The target was the MRH domain of human glucosidase 2 subunit beta.

Target sequence: SQCYELTTNEYVYRLCPFKLVSQKPKLGGSPTSLGTWGSWIGPDHDKFSAMKYEQGTGCWQGPNRSTTVRLLCGKETMVTSTTEPSRCEYLMELMTPAACPE

Starting antibody Fv, with heavy (HC) and light (LC) chains each numbered sequentially: VH: QVQLQQSGPRLVRPSQTLSLTCAISGDSISTSGVFWSWIRQSPSRGLEWLGRTFYFSSWSNDYAVSVKSRITVNPDTSRNQFTLQLNSVTPEDTALYYCARLFRGQNPLSLIFLYWGQGTLVTVSS VL: QSALTQPASVSGSPGQSITISCTGTSSDVASLEFISWYQQHPDKAPKVLLYEVSARASGVSSRFSGSKSGNTASLTISGLQAEDQADYHCSSIGDLTTSVFGGGTKLTVL

Structure prediction before any mutation:
Amino acid sequence: SQCYELTTNEYVYRLCPFKLVSQKPKLGGSPTSLGTWGSWIGPDHDKFSAMKYEQGTGCWQGPNRSTTVRLLCGKETMVTSTTEPSRCEYLMELMTPAACPE
Amino acid sequence: QVQLQQSGPRLVRPSQTLSLTCAISGDSISTSGVFWSWIRQSPSRGLEWLGRTFYFSSWSNDYAVSVKSRITVNPDTSRNQFTLQLNSVTPEDTALYYCARLFRGQNPLSLIFLYWGQGTLVTVSS
Amino acid sequence: QSALTQPASVSGSPGQSITISCTGTSSDVASLEFISWYQQHPDKAPKVLLYEVSARASGVSSRFSGSKSGNTASLTISGLQAEDQADYHCSSIGDLTTSVFGGGTKLTVL
Repeated sequence: SQCYELTTNEYVYRLCPFKLVSQKPKLGGSPTSLGTWGSWIGPDHDKFSAMKYEQGTGCWQGPNRSTTVRLLCGKETMVTSTTEPSRCEYLMELMTPAACPE
Repeated sequence: QVQLQQSGPRLVRPSQTLSLTCAISGDSISTSGVFWSWIRQSPSRGLEWLGRTFYFSSWSNDYAVSVKSRITVNPDTSRNQFTLQLNSVTPEDTALYYCARLFRGQNPLSLIFLYWGQGTLVTVSS
Repeated sequence: QSALTQPASVSGSPGQSITISCTGTSSDVASLEFISWYQQHPDKAPKVLLYEVSARASGVSSRFSGSKSGNTASLTISGLQAEDQADYHCSSIGDLTTSVFGGGTKLTVL
């Protein structure tokens, strides 16, 4: 199966669709689970526009890690951003032709 | 109506390149967001998706992992057709090859092969 | 090997109902929301019957129905007829860029 990575200053973020989201320190170290495949959570009229990955590694003073992956229309499949808007709750953006209308 | 018409040799020798063409009528190969696919079928493996070509501001491809090192799918916009090239074939590549157009409708992740070519049986033997 | 598992064959008598299963593994196909079913008669290209689990393609008889439970999608053919004798294939997304098919099921009408 195919996985997609985004390298930032501190971490390499990895999305394996329908399996796992993880982060690994760029300078070395073991990967940390940011969630395993849960469900589609897009709005009612666009249900398949966002994926939820849950039950990731426990988080000191926060919920177990989880990731929402927003699917955006693009010419190739790639992770374009990963942010942590709330403690241990991640937002990832995935560009993909699979999200483009006909 | 969209129609897909296949052509190409039916016998290929081992180690050579298998080449097939799919001509499109009733639609443009350059229509943005349309996936043009190759699928093959053998008794031992059933239906096997091989890859696709598609246009979103530029041409791109996706290929099945099992053939990724040997496959190329190319559009030919002037002839409104697309081709399959599979390098270094062996007898295990003997199969009935189909081209197909993916229809996604309202749900872009609903993958429906609605239009199929007539099929080309390709035998790989010496 | 296919990520979607189908029985190699099933059989039934005219007038009966039969069910063909399509089972995904938890590691390869996480959602069966996108399961499609195809019918294929000898020497013909596959023809779509159902998509998104249970939606019937245009012109497909209501004798064909689909459902899912857990990691298994099912195609049910009621009022079995001789012309239903064919191969049946399930399919879904593999990852976001690929398609996968089940191994296929040969239906024999006795």

No affinity measurements stand behind this account; all structures and outcomes are computed predictions.

## Step 1: LC 30, 31 and 94

LC p.Ala30Phe + p.Ser31Val + p.Gly94Phe gave essentially no change in predicted binding from the starting design, which remained the parent, the best design so far. LC Phe30 touched target Phe18 and Trp37, as alanine had. LC Val31 exchanged serine's faint contacts with target Trp37 and Trp40 for packing against Phe18, and LC Phe94 newly reached target Ser1. The added hydrophobic bulk brought no evident benefit.

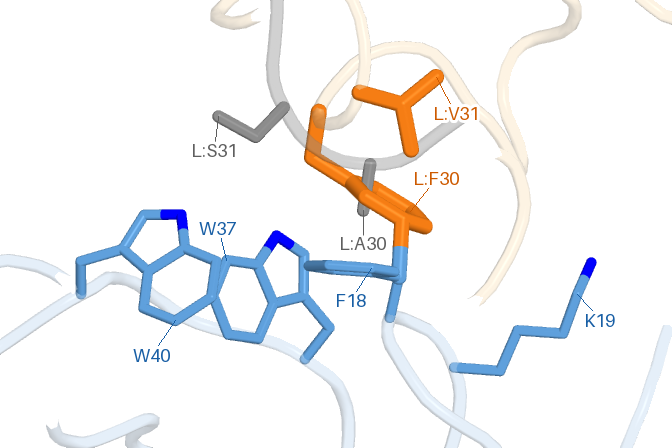
LC p.Ala30Phe + p.Ser31Val beside target Phe18, Lys19, Trp37 and Trp40, with old side chains gray, new ones orange and target residues blue. The close-ups each come from a single predicted structure, whose polar contacts are dashed; the description keeps to bonds found in a majority of the models.

## Step 2: LC 99

When introduced into the parent, LC p.Ser99Phe had no appreciable effect on modelled binding. Neither serine nor phenylalanine at this CDR-L3 position made lasting contact with the target, so the ring apparently had nothing to recognize. The edit was dropped.

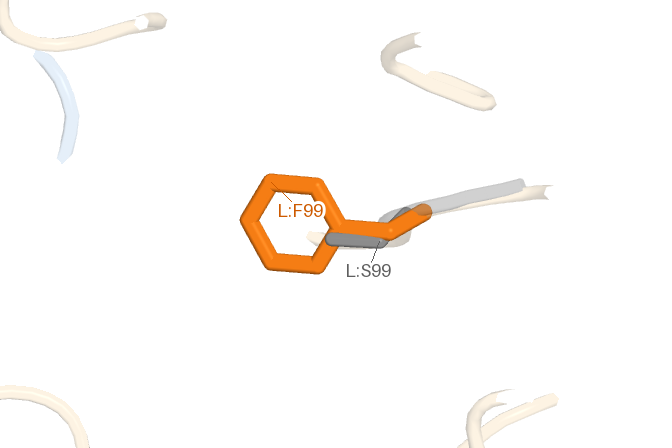
LC p.Ser99Phe, with no target residue near enough to be drawn.

## Step 3: HC 108, LC 30, 34 and 55

With HC p.Pro108Gly + LC p.Ala30Val + p.Phe34Leu + p.Ala55Lys, computed target engagement improved, and all four edits were carried forward. LC Leu34 kept phenylalanine's contacts with target Trp40 and Phe48, while LC Val30 only grazed Phe18 and LC Lys55 stayed clear. HC Gly108, like proline, brushed target Ala98 and Cys100, and neighboring HC Leu109 gained target Phe48. A more flexible CDR-H3 and a smaller LC 34 may have eased the fit, but no edit was isolated.

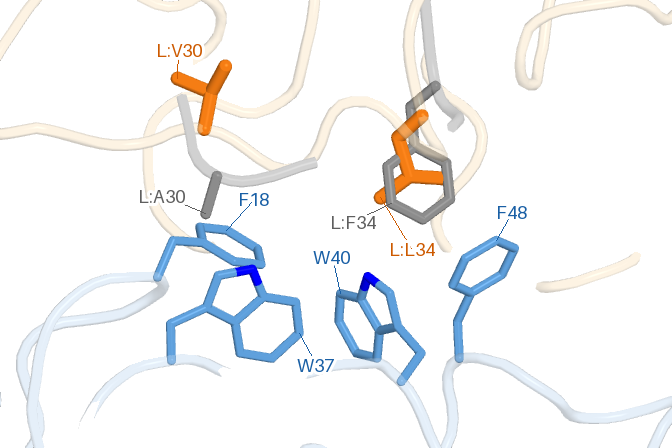
LC p.Phe34Leu + p.Ala30Val beside target Phe18, Trp37, Trp40 and Phe48.

## Step 4: HC 34, 56 and 107, LC 34

HC p.Val34Ala + p.Phe56Arg + p.Asn107Phe + LC p.Leu34Phe was a predicted regression and was discarded. In CDR-H2, HC Arg56 gave up packing along target Cys73 to Lys75, kept Cys100 and hydrogen-bonded to the Pro101 backbone. Both new phenylalanines merely retained their predecessors' partners, and HC Ala34 lost a faint contact with target Glu102. Losses elsewhere, including the salt bridge from HC Arg101 to target Glu102, may have outweighed the new hydrogen bonds.

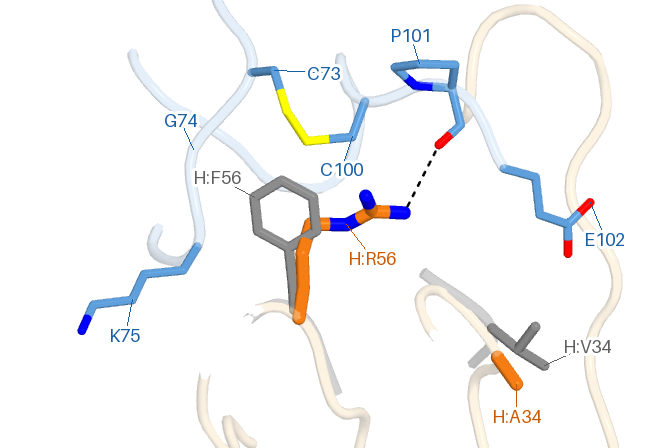
HC p.Phe56Arg + p.Val34Ala beside target Cys73 to Lys75 and Cys100 to Glu102.

## Step 5: HC 56, LC 33, 95 and 97

Introducing HC p.Phe56Gln + LC p.Glu33Val + p.Asp95Thr + p.Thr97Trp severely impaired predicted binding, and the parent stood. The edits removed the HC ring lying against target Cys73 and Cys100 and the LC glutamate paired with target Lys47. They also altered the CDR-L3 residues meeting target Gln2 and Thr77. The complex could not be modelled reliably, leaving the new contacts and the cause unknown.

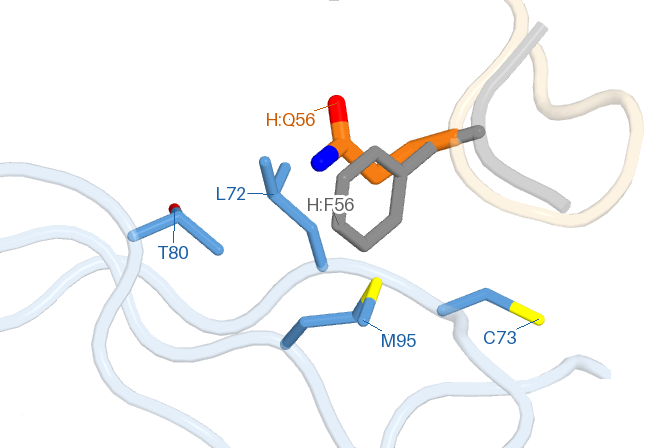
HC p.Phe56Gln near target Leu72, Cys73, Thr80 and Met95, with the parent overlaid on the new pose.

## Step 6: HC 34 and 56, LC 94

Modelled engagement with HC p.Val34Ala + p.Phe56Arg + LC p.Gly94Ala was improved, and this design became the parent. HC Arg56 again traded broader aromatic packing for a hydrogen bond to the target Pro101 backbone while keeping Cys100. Its charge plausibly suited the acidic end of the domain. Neither alanine made substantial contact. Since both HC edits also appeared in step 4, suspicion there fell on the two added phenylalanines, although LC Ala94 differed too.

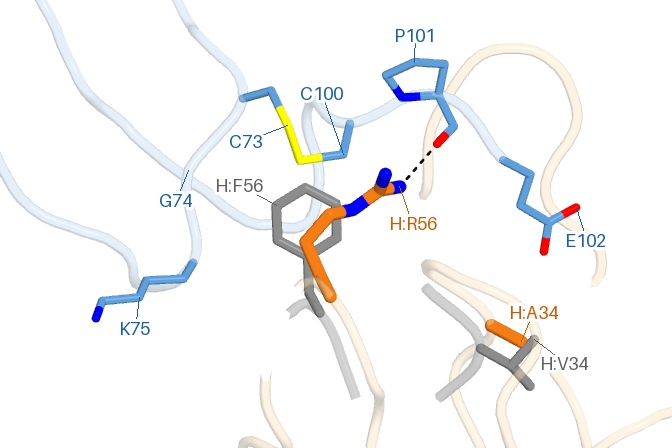
HC p.Phe56Arg + p.Val34Ala with target Cys73, Lys75, Cys100, Pro101 and Glu102.

## Step 7: HC 107, LC 97

HC p.Asn107Tyr + LC p.Thr97Phe was probably a regression in predicted binding and was not kept. Both original residues had only skimmed the target. HC Tyr107 lay against target His45 and Asp46 and bonded to the His45 backbone, while LC Phe97 met target Gln2. HC Arg56, however, lost its bond to target Pro101, a possible cost of accommodating the rings.

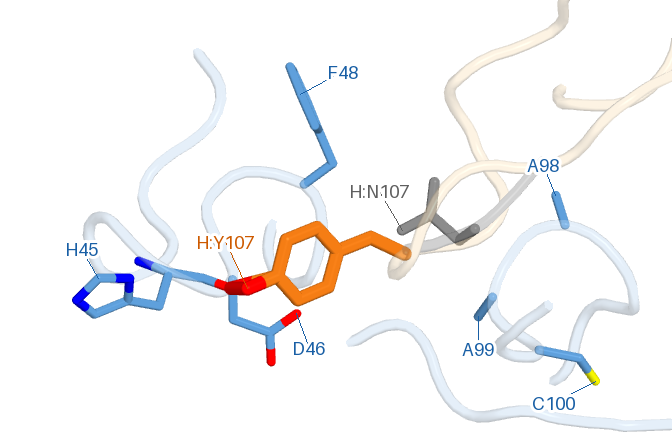
HC p.Asn107Tyr among target His45, Asp46, Phe48 and Ala98 to Cys100.

## Step 8: HC 106, 107 and 109, LC 34

Placed in the parent, HC p.Gln106Lys + p.Asn107Phe + p.Leu109Ala + LC p.Leu34Phe greatly weakened computed binding and was rejected. HC Leu109 had covered target Trp40, Phe48 and Ala98, whereas alanine held none of them. The binder shifted, and HC Phe107 occupied that patch. HC Lys106 lacked glutamine's bond to the target His45 backbone, while LC Phe34 kept leucine's partners. Loss of the HC leucine anchor was a plausible cause, though not separately tested.

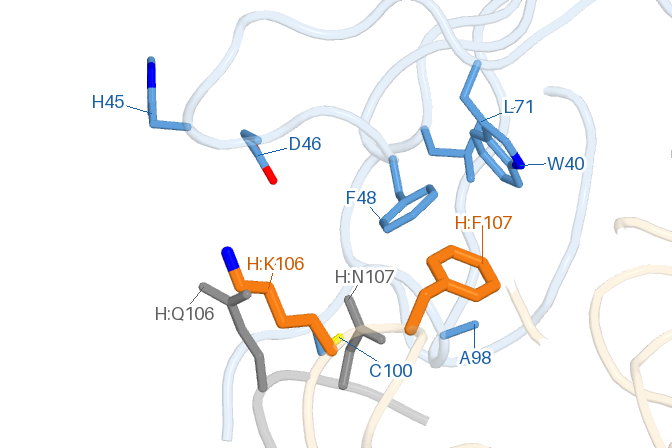
HC p.Asn107Phe + p.Gln106Lys near target Trp40, His45, Phe48, Leu71 and Ala98, with the parent overlaid on the new pose.

## Step 9: LC 30

Predicted engagement with LC p.Val30Gly was comparable to that of the parent, which was retained. Valine had grazed target Phe18, and glycine grazed Trp37 and Trp40 instead. Contacts elsewhere were both gained and lost, and this CDR-L1 side chain appeared to contribute little.

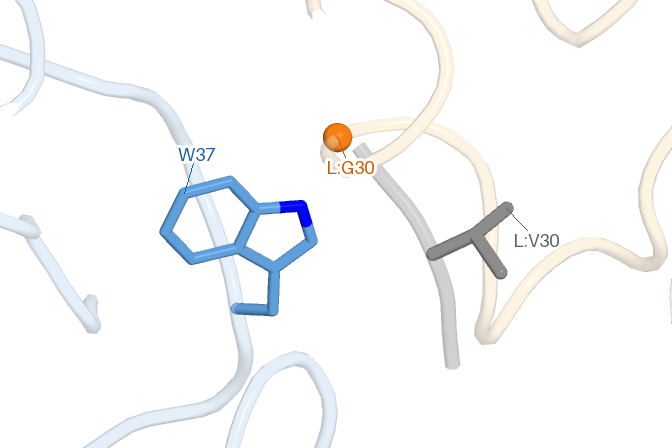
LC p.Val30Gly near target Trp37, with the parent overlaid on the new pose.

## Step 10: HC 110, LC 33 and 34

HC p.Ser110His + LC p.Glu33Ile + p.Leu34Tyr produced a large predicted regression and was discarded. In the parent, LC Glu33 rested on target Trp40, LC Leu34 spanned Trp40 and Phe48, and HC Ser110 just reached Phe48. No dependable arrangement emerged for the variant. Two rings and a branched side chain may have crowded this aromatic patch, but there were no new contacts to confirm it.

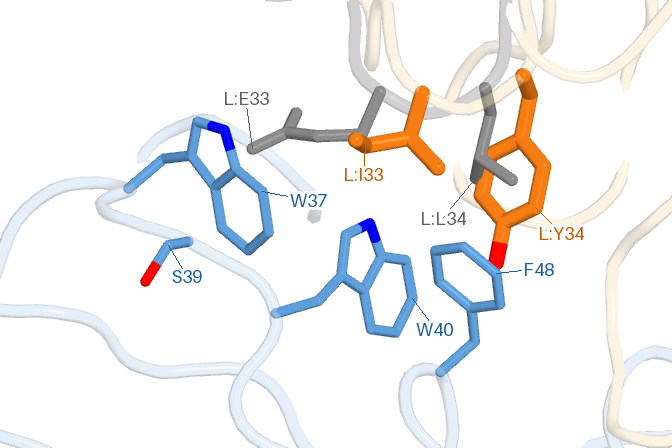
LC p.Glu33Ile + p.Leu34Tyr beside target Trp37, Ser39, Trp40 and Phe48.

## Step 11: LC 31

When introduced alone, LC p.Ser31Trp sharply impaired modelled binding, so serine stayed. This small CDR-L1 residue had nestled against target Phe18 while hydrogen-bonding to Trp40. With tryptophan, the binder could not be placed with confidence. Because valine had been tolerated among the edits of step 1, excess size seemed a likelier cause than loss of the hydroxyl alone.

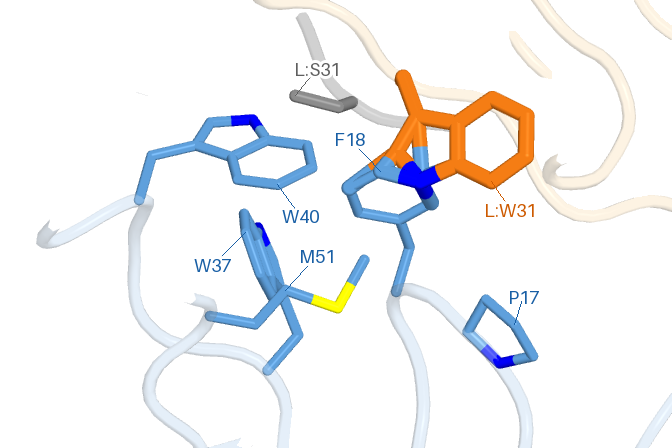
LC p.Ser31Trp among target Pro17, Phe18, Trp37, Trp40 and Met51.

## Step 12: HC 101

Computed engagement with HC p.Arg101Asp was reduced relative to the parent, and the edit was dropped. The CDR-H3 arginine had formed a salt bridge with target Glu102, whereas the shorter, negatively charged aspartate found no stable partner. HC Arg56 also left target Cys100 and Pro101 for Lys75. This suggested that the target's C-terminal segment preferred positive charge nearby.

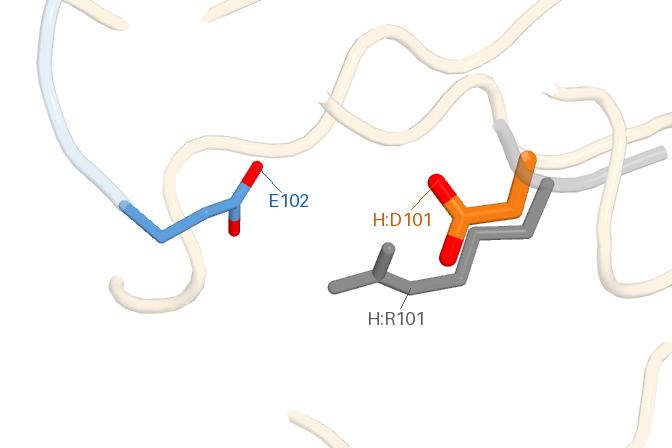
HC p.Arg101Asp beside target Glu102.

## Step 13: LC 28

LC p.Asp28Leu brought no real change in predicted binding and was not adopted. Aspartate had lightly touched target Phe18 and Lys19, and leucine touched Ser1 just as lightly. This CDR-L1 position seemed too peripheral for charge or hydrophobicity to matter much.

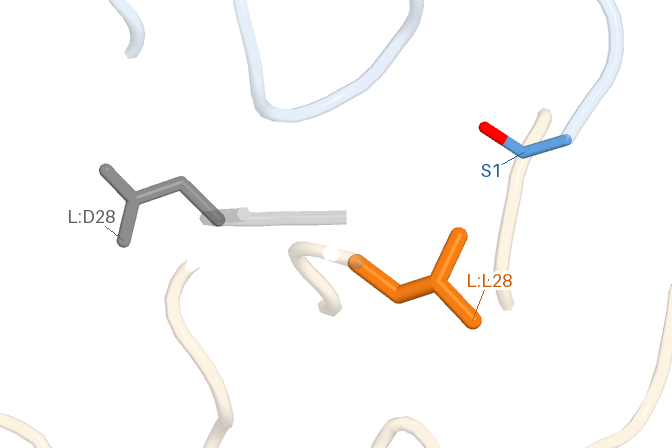
LC p.Asp28Leu near target Ser1, with the parent overlaid on the new pose.

## Step 14: HC 108, LC 28, 52 and 97

Adding HC p.Gly108Trp + LC p.Asp28Glu + p.Glu52Tyr + p.Thr97Met strongly impaired predicted binding, leaving the parent in place. HC Gly108 had shared a main-chain hydrogen bond with target Ala98; tryptophan instead engaged Trp40, Phe48 and Ala99. LC Glu28 remained peripheral, LC Tyr52 kept target Phe48, and LC Met97 reached target Pro97 as HC Phe35 lost it. The indole may have disrupted the close approach of CDR-H3, though the other edits could have contributed.

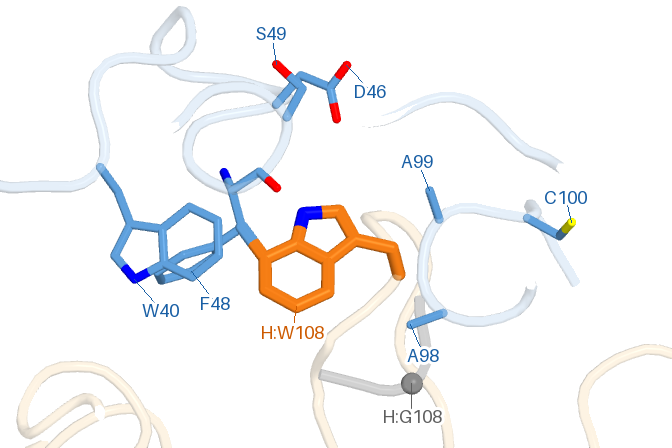
HC p.Gly108Trp near target Trp40, Phe48, Ala98 and Ala99, with the parent overlaid on the new pose.

## Step 15: HC 106

With HC p.Gln106Arg, modelled engagement was about that of the parent, which was kept. Glutamine's hydrogen bond to the target His45 backbone gave way to a glancing contact. Adjacent HC Asn107 gained a bond to target Asp46, so the loop may simply have exchanged one polar interaction for another.

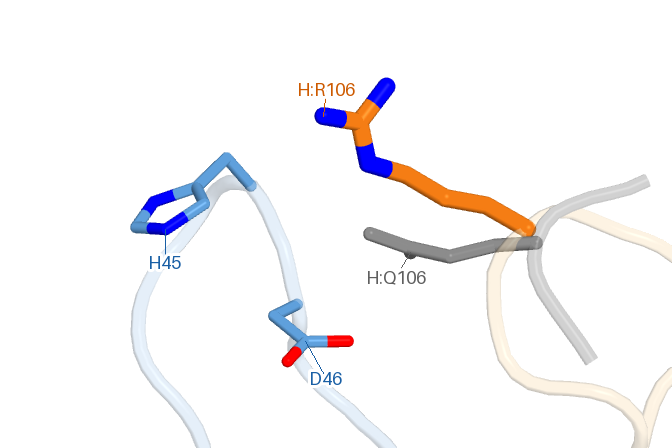
HC p.Gln106Arg beside target His45 and Asp46.

## Step 16: HC 107

HC p.Asn107Ser was a predicted improvement on the parent and was carried forward. Asparagine had only brushed target Asp46, Phe48 and Ala98, whereas serine settled against Phe48, as did LC Glu33. The shorter side chain probably let CDR-H3 sit more snugly, consistent with the poorer showing of combinations that placed a ring here.

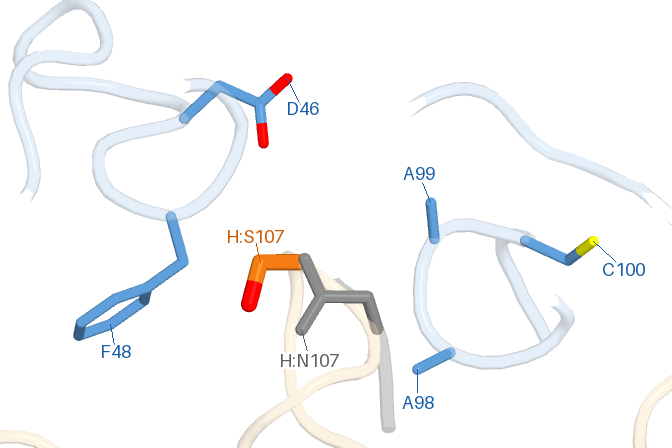
HC p.Asn107Ser among target Asp46, Phe48 and Ala98 to Cys100.

## Step 17: HC 106, LC 32

When introduced together, HC p.Gln106Ser + LC p.Leu32Met improved computed binding and gave the next parent. HC Ser106 surrendered the bond to the target His45 backbone and only skimmed Asp46 and Phe48. LC 32 had no persistent target contact as either leucine or methionine. The contacts did not explain the gain, and neither edit could be credited alone.

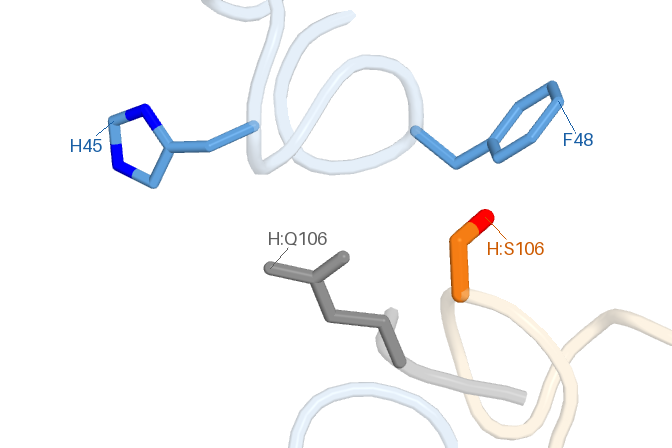
HC p.Gln106Ser beside target His45 and Phe48.

## Step 18: HC 108

Predicted engagement with HC p.Gly108Tyr fell far below that of the parent, and glycine was retained. Tyrosine packed against target Glu102 and hydrogen-bonded to it, but the main-chain bond to Ala98 disappeared and HC Arg104 lost its own packing on Glu102. This single edit supported the inference from step 14 that a large side chain here obstructed backbone pairing.

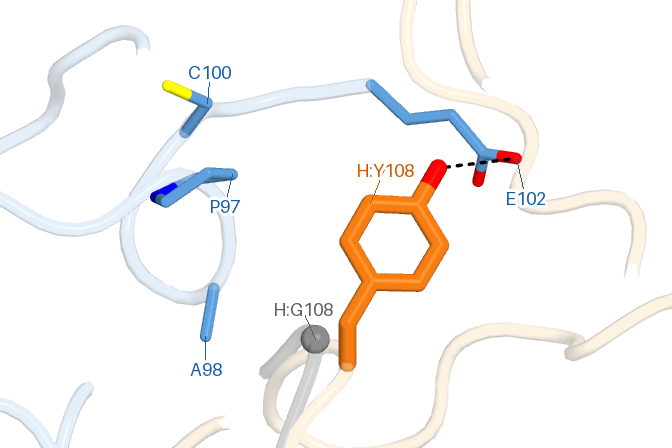
HC p.Gly108Tyr beside target Pro97, Ala98, Cys100 and Glu102.

## The final design and the target's preferences

The best design came from step 17 and was predicted to bind far better than the start. It carried HC p.Val34Ala + p.Phe56Arg + p.Gln106Ser + p.Asn107Ser + p.Pro108Gly and LC p.Ala30Val + p.Leu32Met + p.Phe34Leu + p.Ala55Lys + p.Gly94Ala.

Final sequence: VH: QVQLQQSGPRLVRPSQTLSLTCAISGDSISTSGAFWSWIRQSPSRGLEWLGRTFYRSSWSNDYAVSVKSRITVNPDTSRNQFTLQLNSVTPEDTALYYCARLFRGSSGLSLIFLYWGQGTLVTVSS VL: QSALTQPASVSGSPGQSITISCTGTSSDVVSMELISWYQQHPDKAPKVLLYEVSKRASGVSSRFSGSKSGNTASLTISGLQAEDQADYHCSSIADLTTSVFGGGTKLTVL

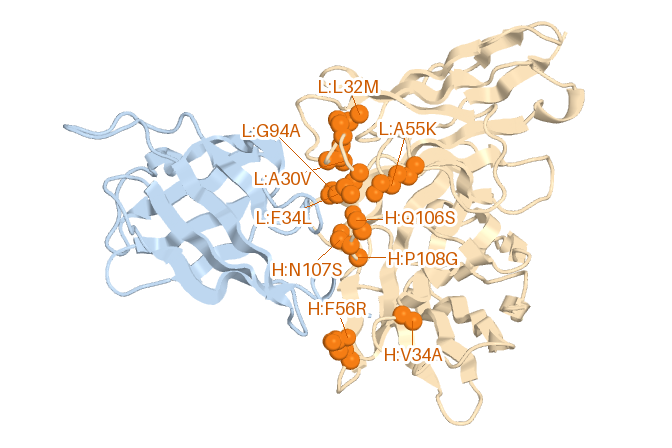
The final complex, with the target pale blue, the binder pale orange and side chains that differ from the start as orange spheres.

Two target surfaces dominated the confidently modelled interface. Along target Pro97 to Glu102, the predictions favored rings at HC 35 and 54 against Pro97, glycine at HC 108 for backbone pairing with Ala98, and arginines at HC 56 and 104 bonding to the target backbone. Arginine also outperformed aspartate at HC 101, although its salt bridge was not among the final contacts.

On the aromatic surface, the predictions favored moderate or small side chains. HC Leu109 and LC Leu34 lay against target Trp40, with LC Glu33 and Glu52 helping to cover Phe48. LC Val29, Ser31, Ile93 and Leu96 surrounded target Phe18, and nearby LC Asp95 hydrogen-bonded to the target's N-terminal segment.

The predictions disfavored bulky rings at HC 108 and LC 31 and negative charge at HC 101. On the weaker evidence of combined edits, they also argued against shortening HC Leu109 and against rings at HC 107 and LC 34, where serine and leucine, respectively, fared best.